# Substitutions in a minibinder against a Lentzea AfsR/SARP regulator

The target was an AfsR/SARP family transcriptional regulator from Lentzea, possibly just one domain of the protein. Its site was largely helical, with nonpolar side chains such as L116, I168, W197 and L237 among charged ones such as E164, R201 and E233.

Target sequence: MEFRLLGQFELRDGDRNHHLGGPMQRTLLAHLLLADQTARTTGDLTRRLWGTTATDGSTSTLQVHVLRLRRLLKATGCEATIETSPGAYRISLGTDTADATEFHRRIGEARHAGDLGSELSALDAALDLWHGTPLTGVIADWQRFPEVRALTEARDEARARRAELAMILGKVPDLQDLRDLVAEHPDREQNRHLLMWALHRAGRRREALATYEDAYRYSVGELGLEPCRQLKELQHLVLSGG

Starting 72-residue binder: MSEIIRVLLQQLDKMDAVEVFFAALYLAFYISENGDPEDFLDFVKEQREKYAKGASDEEIVEAFKEYLKSLQ

Backbone model:
Amino acid sequence: MEFRLLGQFELRDGDRNHHLGGPMQRTLLAHLLLADQTARTTGDLTRRLWGTTATDGSTSTLQVHVLRLRRLLKATGCEATIETSPGAYRISLGTDTADATEFHRRIGEARHAGDLGSELSALDAALDLWHGTPLTGVIADWQRFPEVRALTEARDEARARRAELAMILGKVPDLQDLRDLVAEHPDREQNRHLLMWALHRAGRRREALATYEDAYRYSVGELGLEPCRQLKELQHLVLSGG
Amino acid sequence: MSEIIRVLLQQLDKMDAVEVFFAALYLAFYISENGDPEDFLDFVKEQREKYAKGASDEEIVEAFKEYLKSLQ
Repeated sequence: MEFRLLGQFELRDGDRNHHLGGPMQRTLLAHLLLADQTARTTGDLTRRLWGTTATDGSTSTLQVHVLRLRRLLKATGCEATIETSPGAYRISLGTDTADATEFHRRIGEARHAGDLGSELSALDAALDLWHGTPLTGVIADWQRFPEVRALTEARDEARARRAELAMILGKVPDLQDLRDLVAEHPDREQNRHLLMWALHRAGRRREALATYEDAYRYSVGELGLEPCRQLKELQHLVLSGG
Repeated sequence: MSEIIRVLLQQLDKMDAVEVFFAALYLAFYISENGDPEDFLDFVKEQREKYAKGASDEEIVEAFKEYLKSLQ
């Protein structure tokens, strides 16, 4: 079975989705899965679940939720189990999978790839695991947690690298995804330059020029930032010729 | 970097001078982090001036190939 975290939070068995319990069971399960099969202390788990409102009874309440989550997992027939050690819990997946774990593995494969084509293939496989905003359907401020921020940043770095490799290998990347990436991170000038290059290769010269003009206006007007002198001079040299 | 430069050298003959200049704009980030960006900026400025004065696409492409080879 597959635990999906990189979008709607689900446990899938082929085409079938399994119910993952009430809000607290889903939140606890998500925090255990985000630990990538390492143990989380009871103190860490109580802070994640209840924040500064944790009380002396929070450990006992956590134990009840762990018991309920164990029963839920058993009822689904998945091989995942919650293991107790002194003052800690961890989830073991057995033969089940988690998309976040697979994503990290695919990024590792890309990092260690022997050629650019193999790296691109691994990045495509990693990015195909994403189907939306992480942990959709579990109500929490997930972006405050470093594991979720790290997943999101790794995805966005992979998106940029995928587009770069496509260009270097003589292809045209997914222009809409690259536009979206530039819009999401307008301060990342490297992505903007890659988009301009990709648009030119696709025969869309006026859009390449418009992309620069919009991004420059945004950097100066919205953020009060100026490109460094050397980069500004190069940008003017390249764009004025066309 | 050396793999990117090696593969890019294989693709340069398929580019016109304008695309080479867009690629150069992208490459400036790598050079600014890993090399001498003022030397690269001077080189690109020289090639833009040559192109404006009528240098062929092939002349520009060959100049960039020689520059990229010098980085390896």

Residues numbered above 100 below are the target's, and the rest are the binder's. Every structure and outcome here is a prediction, with no measured affinities behind it.

The binder began with helix 1 against L116, I168 and L169, helix 2 across W197 and its neighbors, and helix 3 touching L237. Each mutant carried two substitutions and was compared with the baseline, the best design up to that point.

## I4F and M15D

The predicted interaction with the target suffered badly with I4F and M15D. Helix 1's I4 had rested on L116 and I168, while M15, in a loop, only grazed W197 and R201. The mutant had no reliable pose, though a phenylalanine ring might have crowded the space that isoleucine filled.

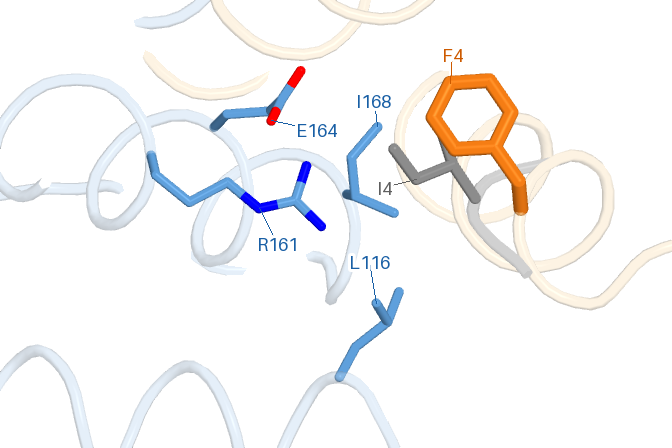
I4F overlaid on the baseline pose near L116 and I168, with the old side chain gray, the new one orange and target residues blue. Here and below, any dashes link polar atoms that lie close in one sampled model; only those that persist from model to model count as bonds in the text.

## E3I and F22D

Predicted affinity fell sharply after E3I and F22D, and no convincing complex emerged. E3 had touched L116, and helix 2's F22 had nestled among M196, W197, H200 and V238. Burying aspartate in that mostly nonpolar pocket would probably be costly, although E3I may have contributed.

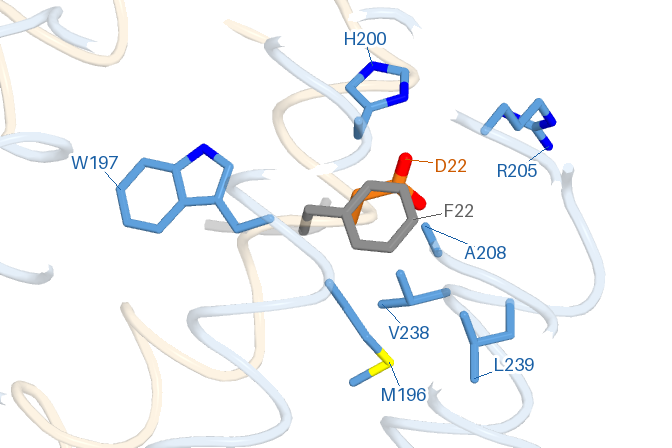
F22D overlaid on the baseline pose, with target M196, W197, H200 and V238.

## A23N and R48W

The A23N and R48W mutant was expected to bind far more weakly than the baseline. A23 had lain against W197, and helix 3's R48 against L237. Both replacements added bulk, and asparagine brought a polar group to an aromatic surface, but without a dependable pose neither could be singled out.

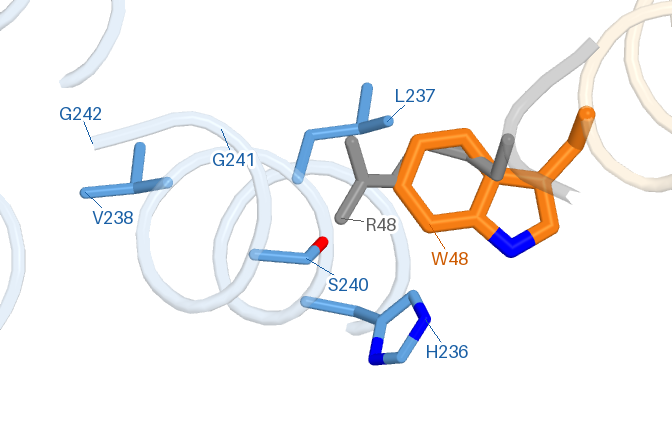
R48W beside target H236, L237 and V238.

## L8H and F22R

Together, L8H and F22R greatly weakened predicted affinity and left the binder's placement uncertain. L8 in helix 1 had only brushed I168 and W197, so the larger loss was plausibly the ring of F22. A positive charge seemed no more welcome in its pocket than a negative one.

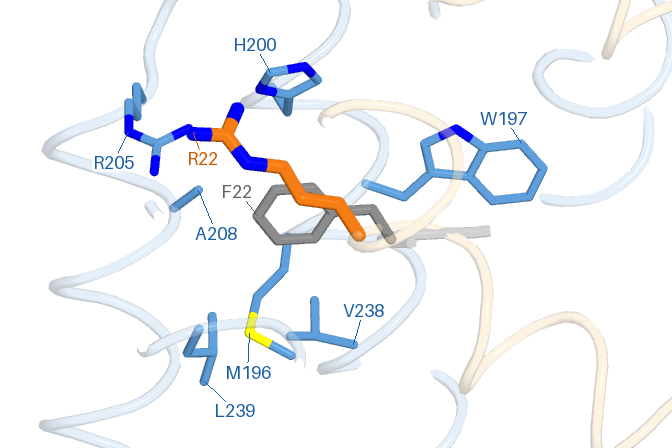
F22R overlaid on the baseline pose, with target M196, W197, H200 and V238.

## L25K and A28G

With L25K and A28G, modelled binding improved, and this mutant became the baseline. In helix 2, L25 had touched H193 and L234, whereas lysine kept only H193. Position 28 had no lasting contact either way.

Elsewhere, D16 reached H200, V18 reached V238 and F22 reached H193, while Y26 lost its hydrogen bond to E164 and E19 and F29 lost some packing. The gain may have reflected this reseating more than either new residue's own contacts.

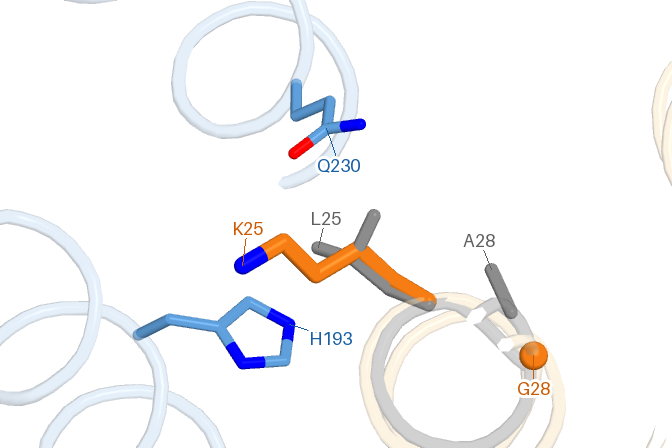
L25K and A28G near target H193 and Q230, with the old binder overlaid on the new pose.

## F21K and K25D

Relative to the new baseline, F21K and K25D made the predicted interaction much weaker, with no credible pose. Helix 2's F21 had covered L237, and K25 had leaned on H193. Lysine was likely a poor partner for leucine, and aspartate may have been repelled by nearby E233.

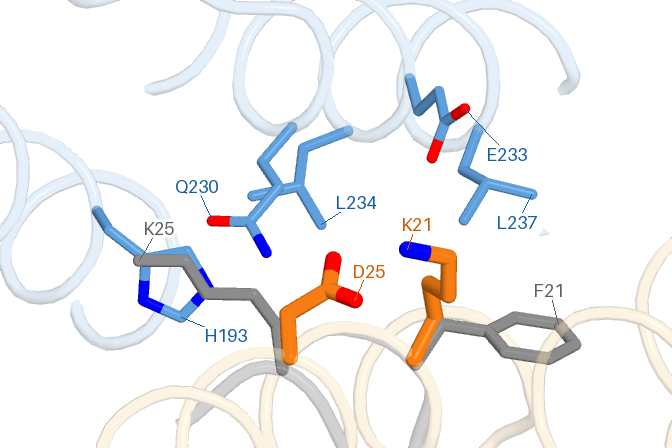
K25D and F21K with target H193, E233, L234 and L237.

## Q11N and K25L

The computed interaction suffered with Q11N and K25L. Helix 1's Q11 had lain along L169 and G170, but the shorter asparagine hydrogen-bonded to the I168 backbone instead. The restored leucine touched L234 rather than H193, and the recent D16–H200 and F22–H193 contacts disappeared. The new hydrogen bond apparently did not repay these losses.

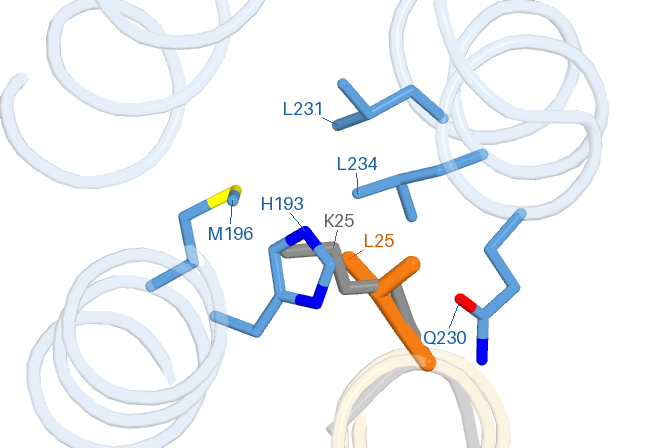
K25L near target H193 and L234, with the old binder overlaid on the new pose.

## F22V and R48Q

Following F22V and R48Q, predicted affinity dropped steeply. Valine kept W197 and L234 but lost H193, M196, H200 and V238, suggesting that a small nonpolar side chain could not fill the pocket. R48 had formed a salt bridge with E233 in this baseline, whereas neutral glutamine simply rested on L237. A new hydrogen bond from Y30 to E164 did not rescue the mutant.

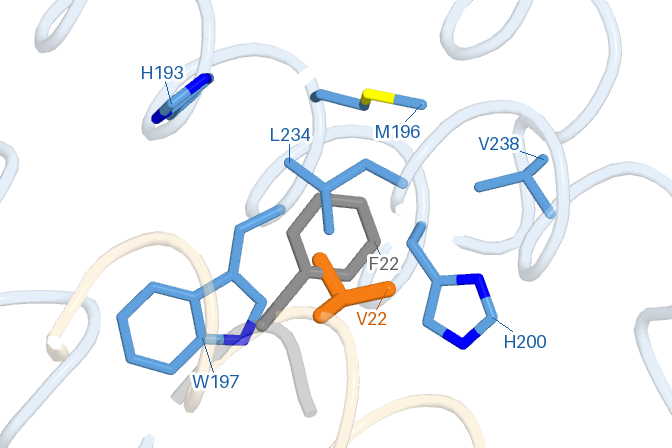
F22V among target H193, M196, W197, H200, L234 and V238.

## E19L and Y30D

The mutant carrying E19L and Y30D was expected to bind much less tightly, and it had no trustworthy pose. In helix 2, E19 had hydrogen-bonded to W197 and formed a salt bridge with R201, neither of which a leucine side chain can do. Y30 had only skimmed R161, but aspartate there risked repulsion from E164.

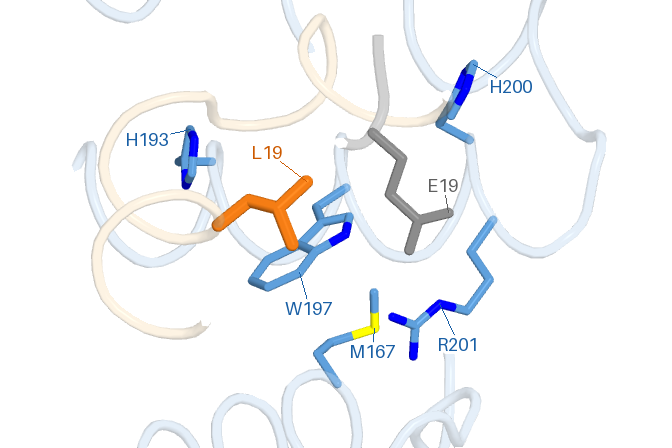
E19L overlaid on the baseline pose, with target W197, H200 and R201.

## V18N and Y26Q

V18N and Y26Q severely weakened computed affinity, leaving the complex unresolved. Both sat in helix 2, where V18 had packed against H200, L237 and V238. Y26 had spread over E164, H193, L194 and W197 while hydrogen-bonding to Q190. The amides could offer hydrogen bonds, but probably not comparable nonpolar packing.

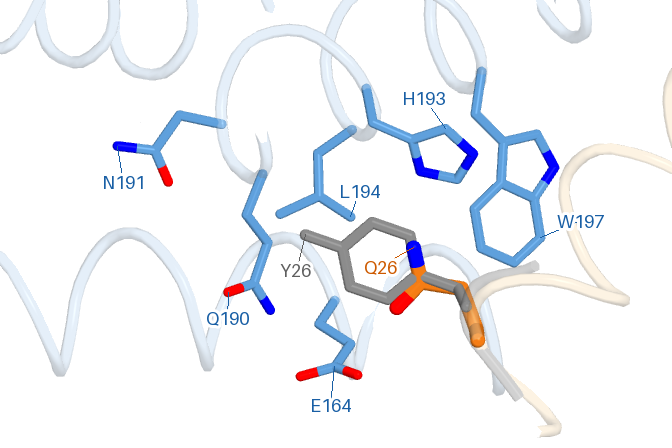
Y26Q overlaid on the baseline pose, with target E164, Q190, L194 and W197.

## V18H and E19Y

With V18H and E19Y, modelled binding deteriorated greatly, and again no pose was dependable. Histidine may have been too large or polar for valine's place beside L237 and V238. Tyrosine retained a hydrogen-bonding group but lacked the charge that had paired E19 with R201.

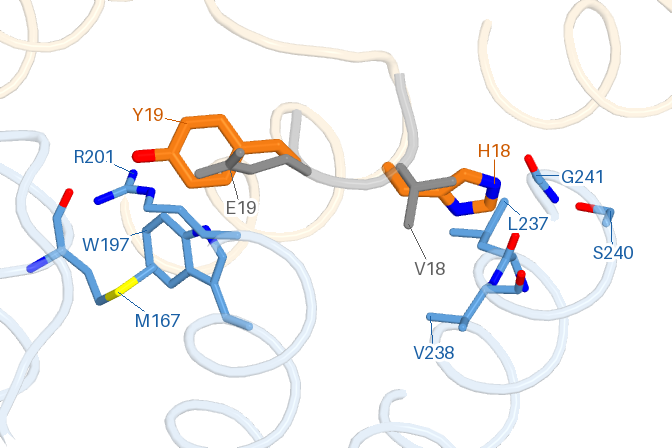
E19Y and V18H overlaid on the baseline pose, with target W197, R201, L237 and V238.

## E3F and Y26H

Against the baseline, E3F and Y26H made the predicted interaction far weaker, without a clear binding position. Despite sitting near the like charge of D115, E3 had hydrogen-bonded to the L116 backbone, a link phenylalanine's side chain cannot make. Histidine kept a ring at position 26, but perhaps one too small to span W197 and Q190.

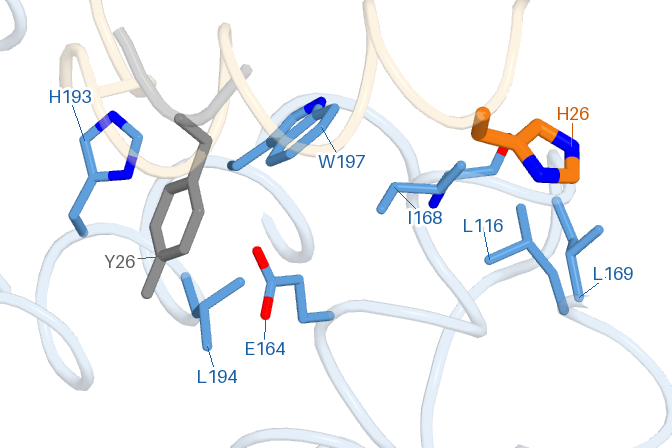
Y26H overlaid on the baseline pose, with target E164, H193, L194 and W197.

## F22W and K25Q

The modelled interaction lost strength with F22W and K25Q. Tryptophan retained the pocket contacts apart from H193, and glutamine added Q230, L231 and L234. Y26 even regained its hydrogen bond to E164. However, V18 left L237 and V238, and D16 left H200, so the larger ring may have nudged its neighbors away.

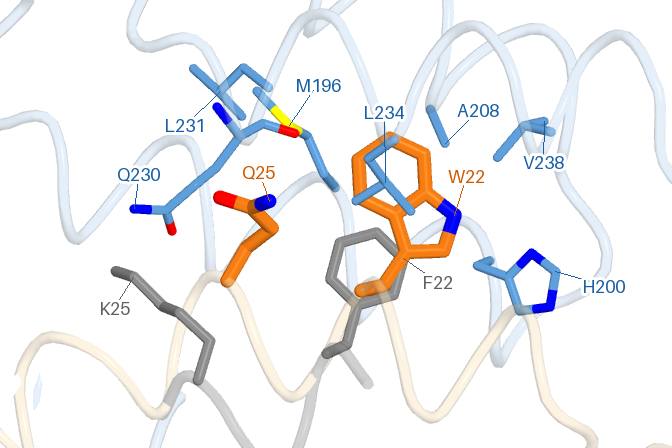
F22W and K25Q with target M196, H200, Q230, L234 and V238.

## E3N and R48H

Predicted affinity decreased after E3N and R48H. Asparagine removed the like-charge pairing with D115, but it lost the L116 backbone hydrogen bond and scarcely reached either residue. Histidine settled on L237, and K25 took over the E233 salt bridge as both it and F22 left H193. Glutamate's reach may have been worth its awkward charge.

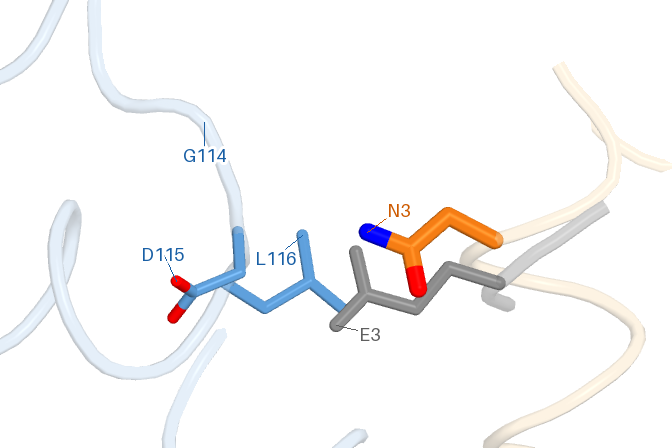
E3N beside target G114, D115 and L116.

## K25F and Y30R

The K25F and Y30R mutant was expected to bind more strongly, and it became the baseline. Phenylalanine traded H193 for packing against Q230, E233 and L234, with a backbone hydrogen bond to Q230. Near the far end of helix 2, arginine replaced a glancing contact with a salt bridge to E164, despite the positive R161 nearby. Broader packing and charge pairing were both plausible contributors.

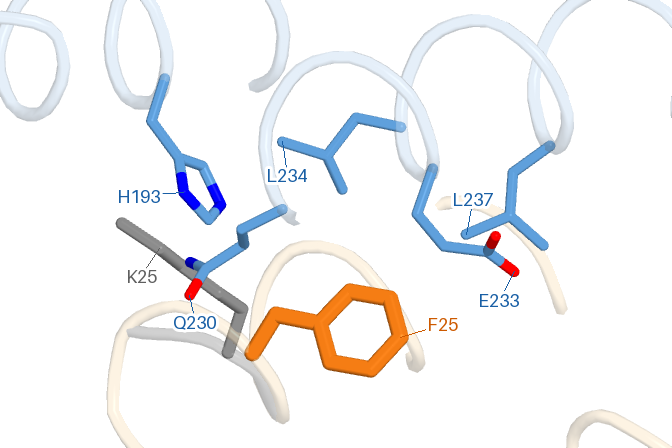
K25F with target H193, Q230, E233 and L234.

## F29Y and N34E

F29Y and N34E left predicted affinity about as it was, so neither was kept. Both helix 2 positions lacked steady contact with the target before and after, which probably gave the added hydroxyl and charge little to act on.

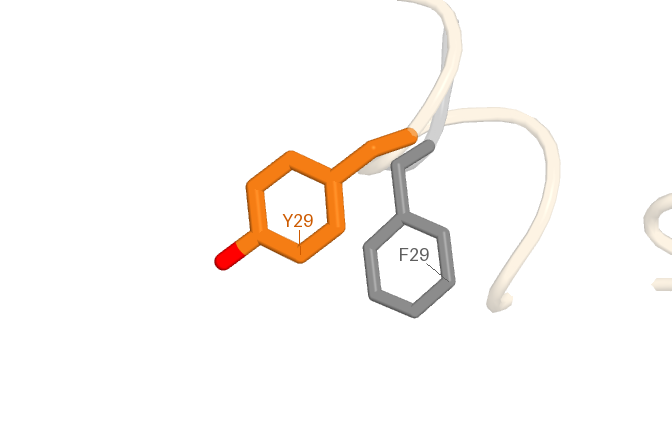
F29Y, with no target residue close enough to be drawn.

## F29Y and I31M

With F29Y and I31M, computed binding improved, and both were carried forward. This time Y29 packed against Q190, while position 31 in helix 2 stayed off the target. L8 and Y26 gained I168, and Y26 gave up packing on Q190, H193 and L194.

Since F29Y had brought no gain alongside N34E, its partner seemed to matter. Methionine may have adjusted the binder's internal packing, but the contacts did not show how.

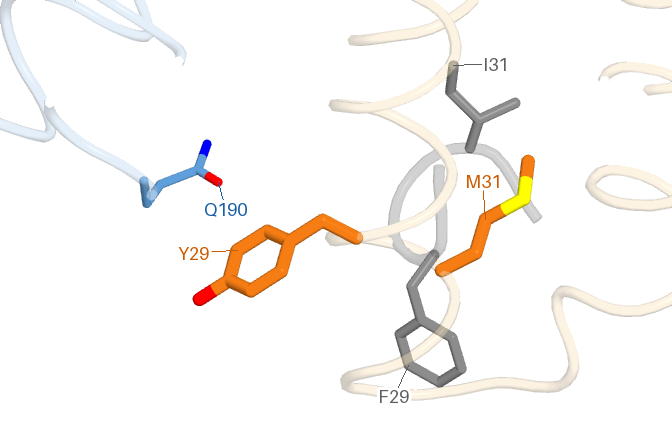
F29Y and I31M with target Q190, the old binder overlaid on the new pose.

## E3W and E19L

Relative to that baseline, E3W and E19L made the predicted interaction much weaker. Tryptophan packed against L116, R161 and L165 but lost the backbone hydrogen bond, while V7 and Q11 slipped off L169 and L8 off I168. Leucine still touched W197, but without glutamate's hydrogen bond or its salt bridge to R201. New packing apparently could not replace those anchors.

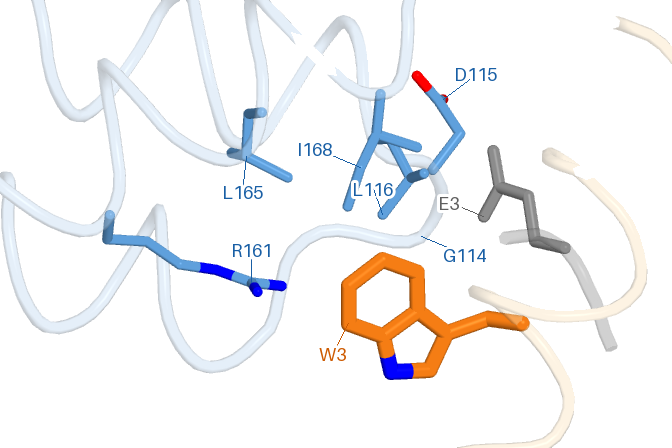
E3W near target D115, L116, R161 and L165.

## What the predictions favored for this target

The best design was the F29Y and I31M mutant, which differed from the start by L25F, A28G, F29Y, Y30R and I31M. It had a confidently modelled interface and was predicted to bind far better than the starting binder.

Final sequence: MSEIIRVLLQQLDKMDAVEVFFAAFYLGYRMSENGDPEDFLDFVKEQREKYAKGASDEEIVEAFKEYLKSLQ

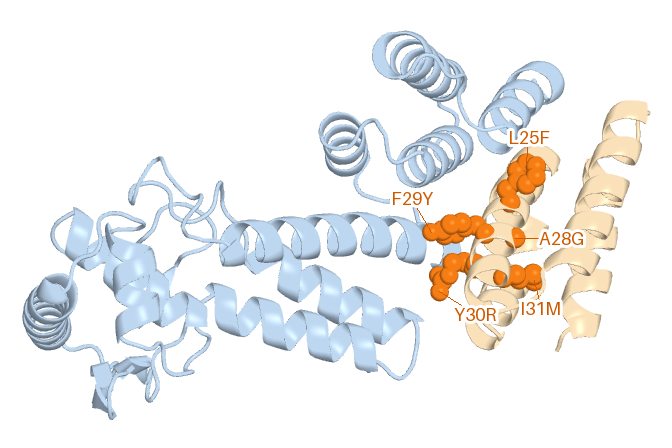
The final complex, with the target pale blue, the binder pale orange and side chains that differ from the start as orange spheres.

Because substitutions came in pairs, the preferences of individual positions remained inferences. The predictions favored an aromatic core on helix 2, with F22 in the pocket formed by M196, W197, H200, L234 and V238, and Y26 against W197, I168 and E164. Around it they favored compact V18 and A23, F21 on L237, and F25 across Q230, E233 and L234. On helix 1, aliphatic I4, V7 and L8 covered the patch of L116, I168 and L169.

At the edges, the favored design used polar side chains with specific partners: E19 with R201 and W197, R30 with E164, E3 with the L116 backbone, and D16 with H200. It also retained Q11 beside L169 and R48 beside L237.

The predictions argued against charged, much smaller or larger residues at position 22, smaller polar ones at 26, and polar ones at 18. Acids at 25 and 30 also appeared only in mutants that fared poorly. So did every replacement of E3 or E19, even where it offered more nonpolar surface.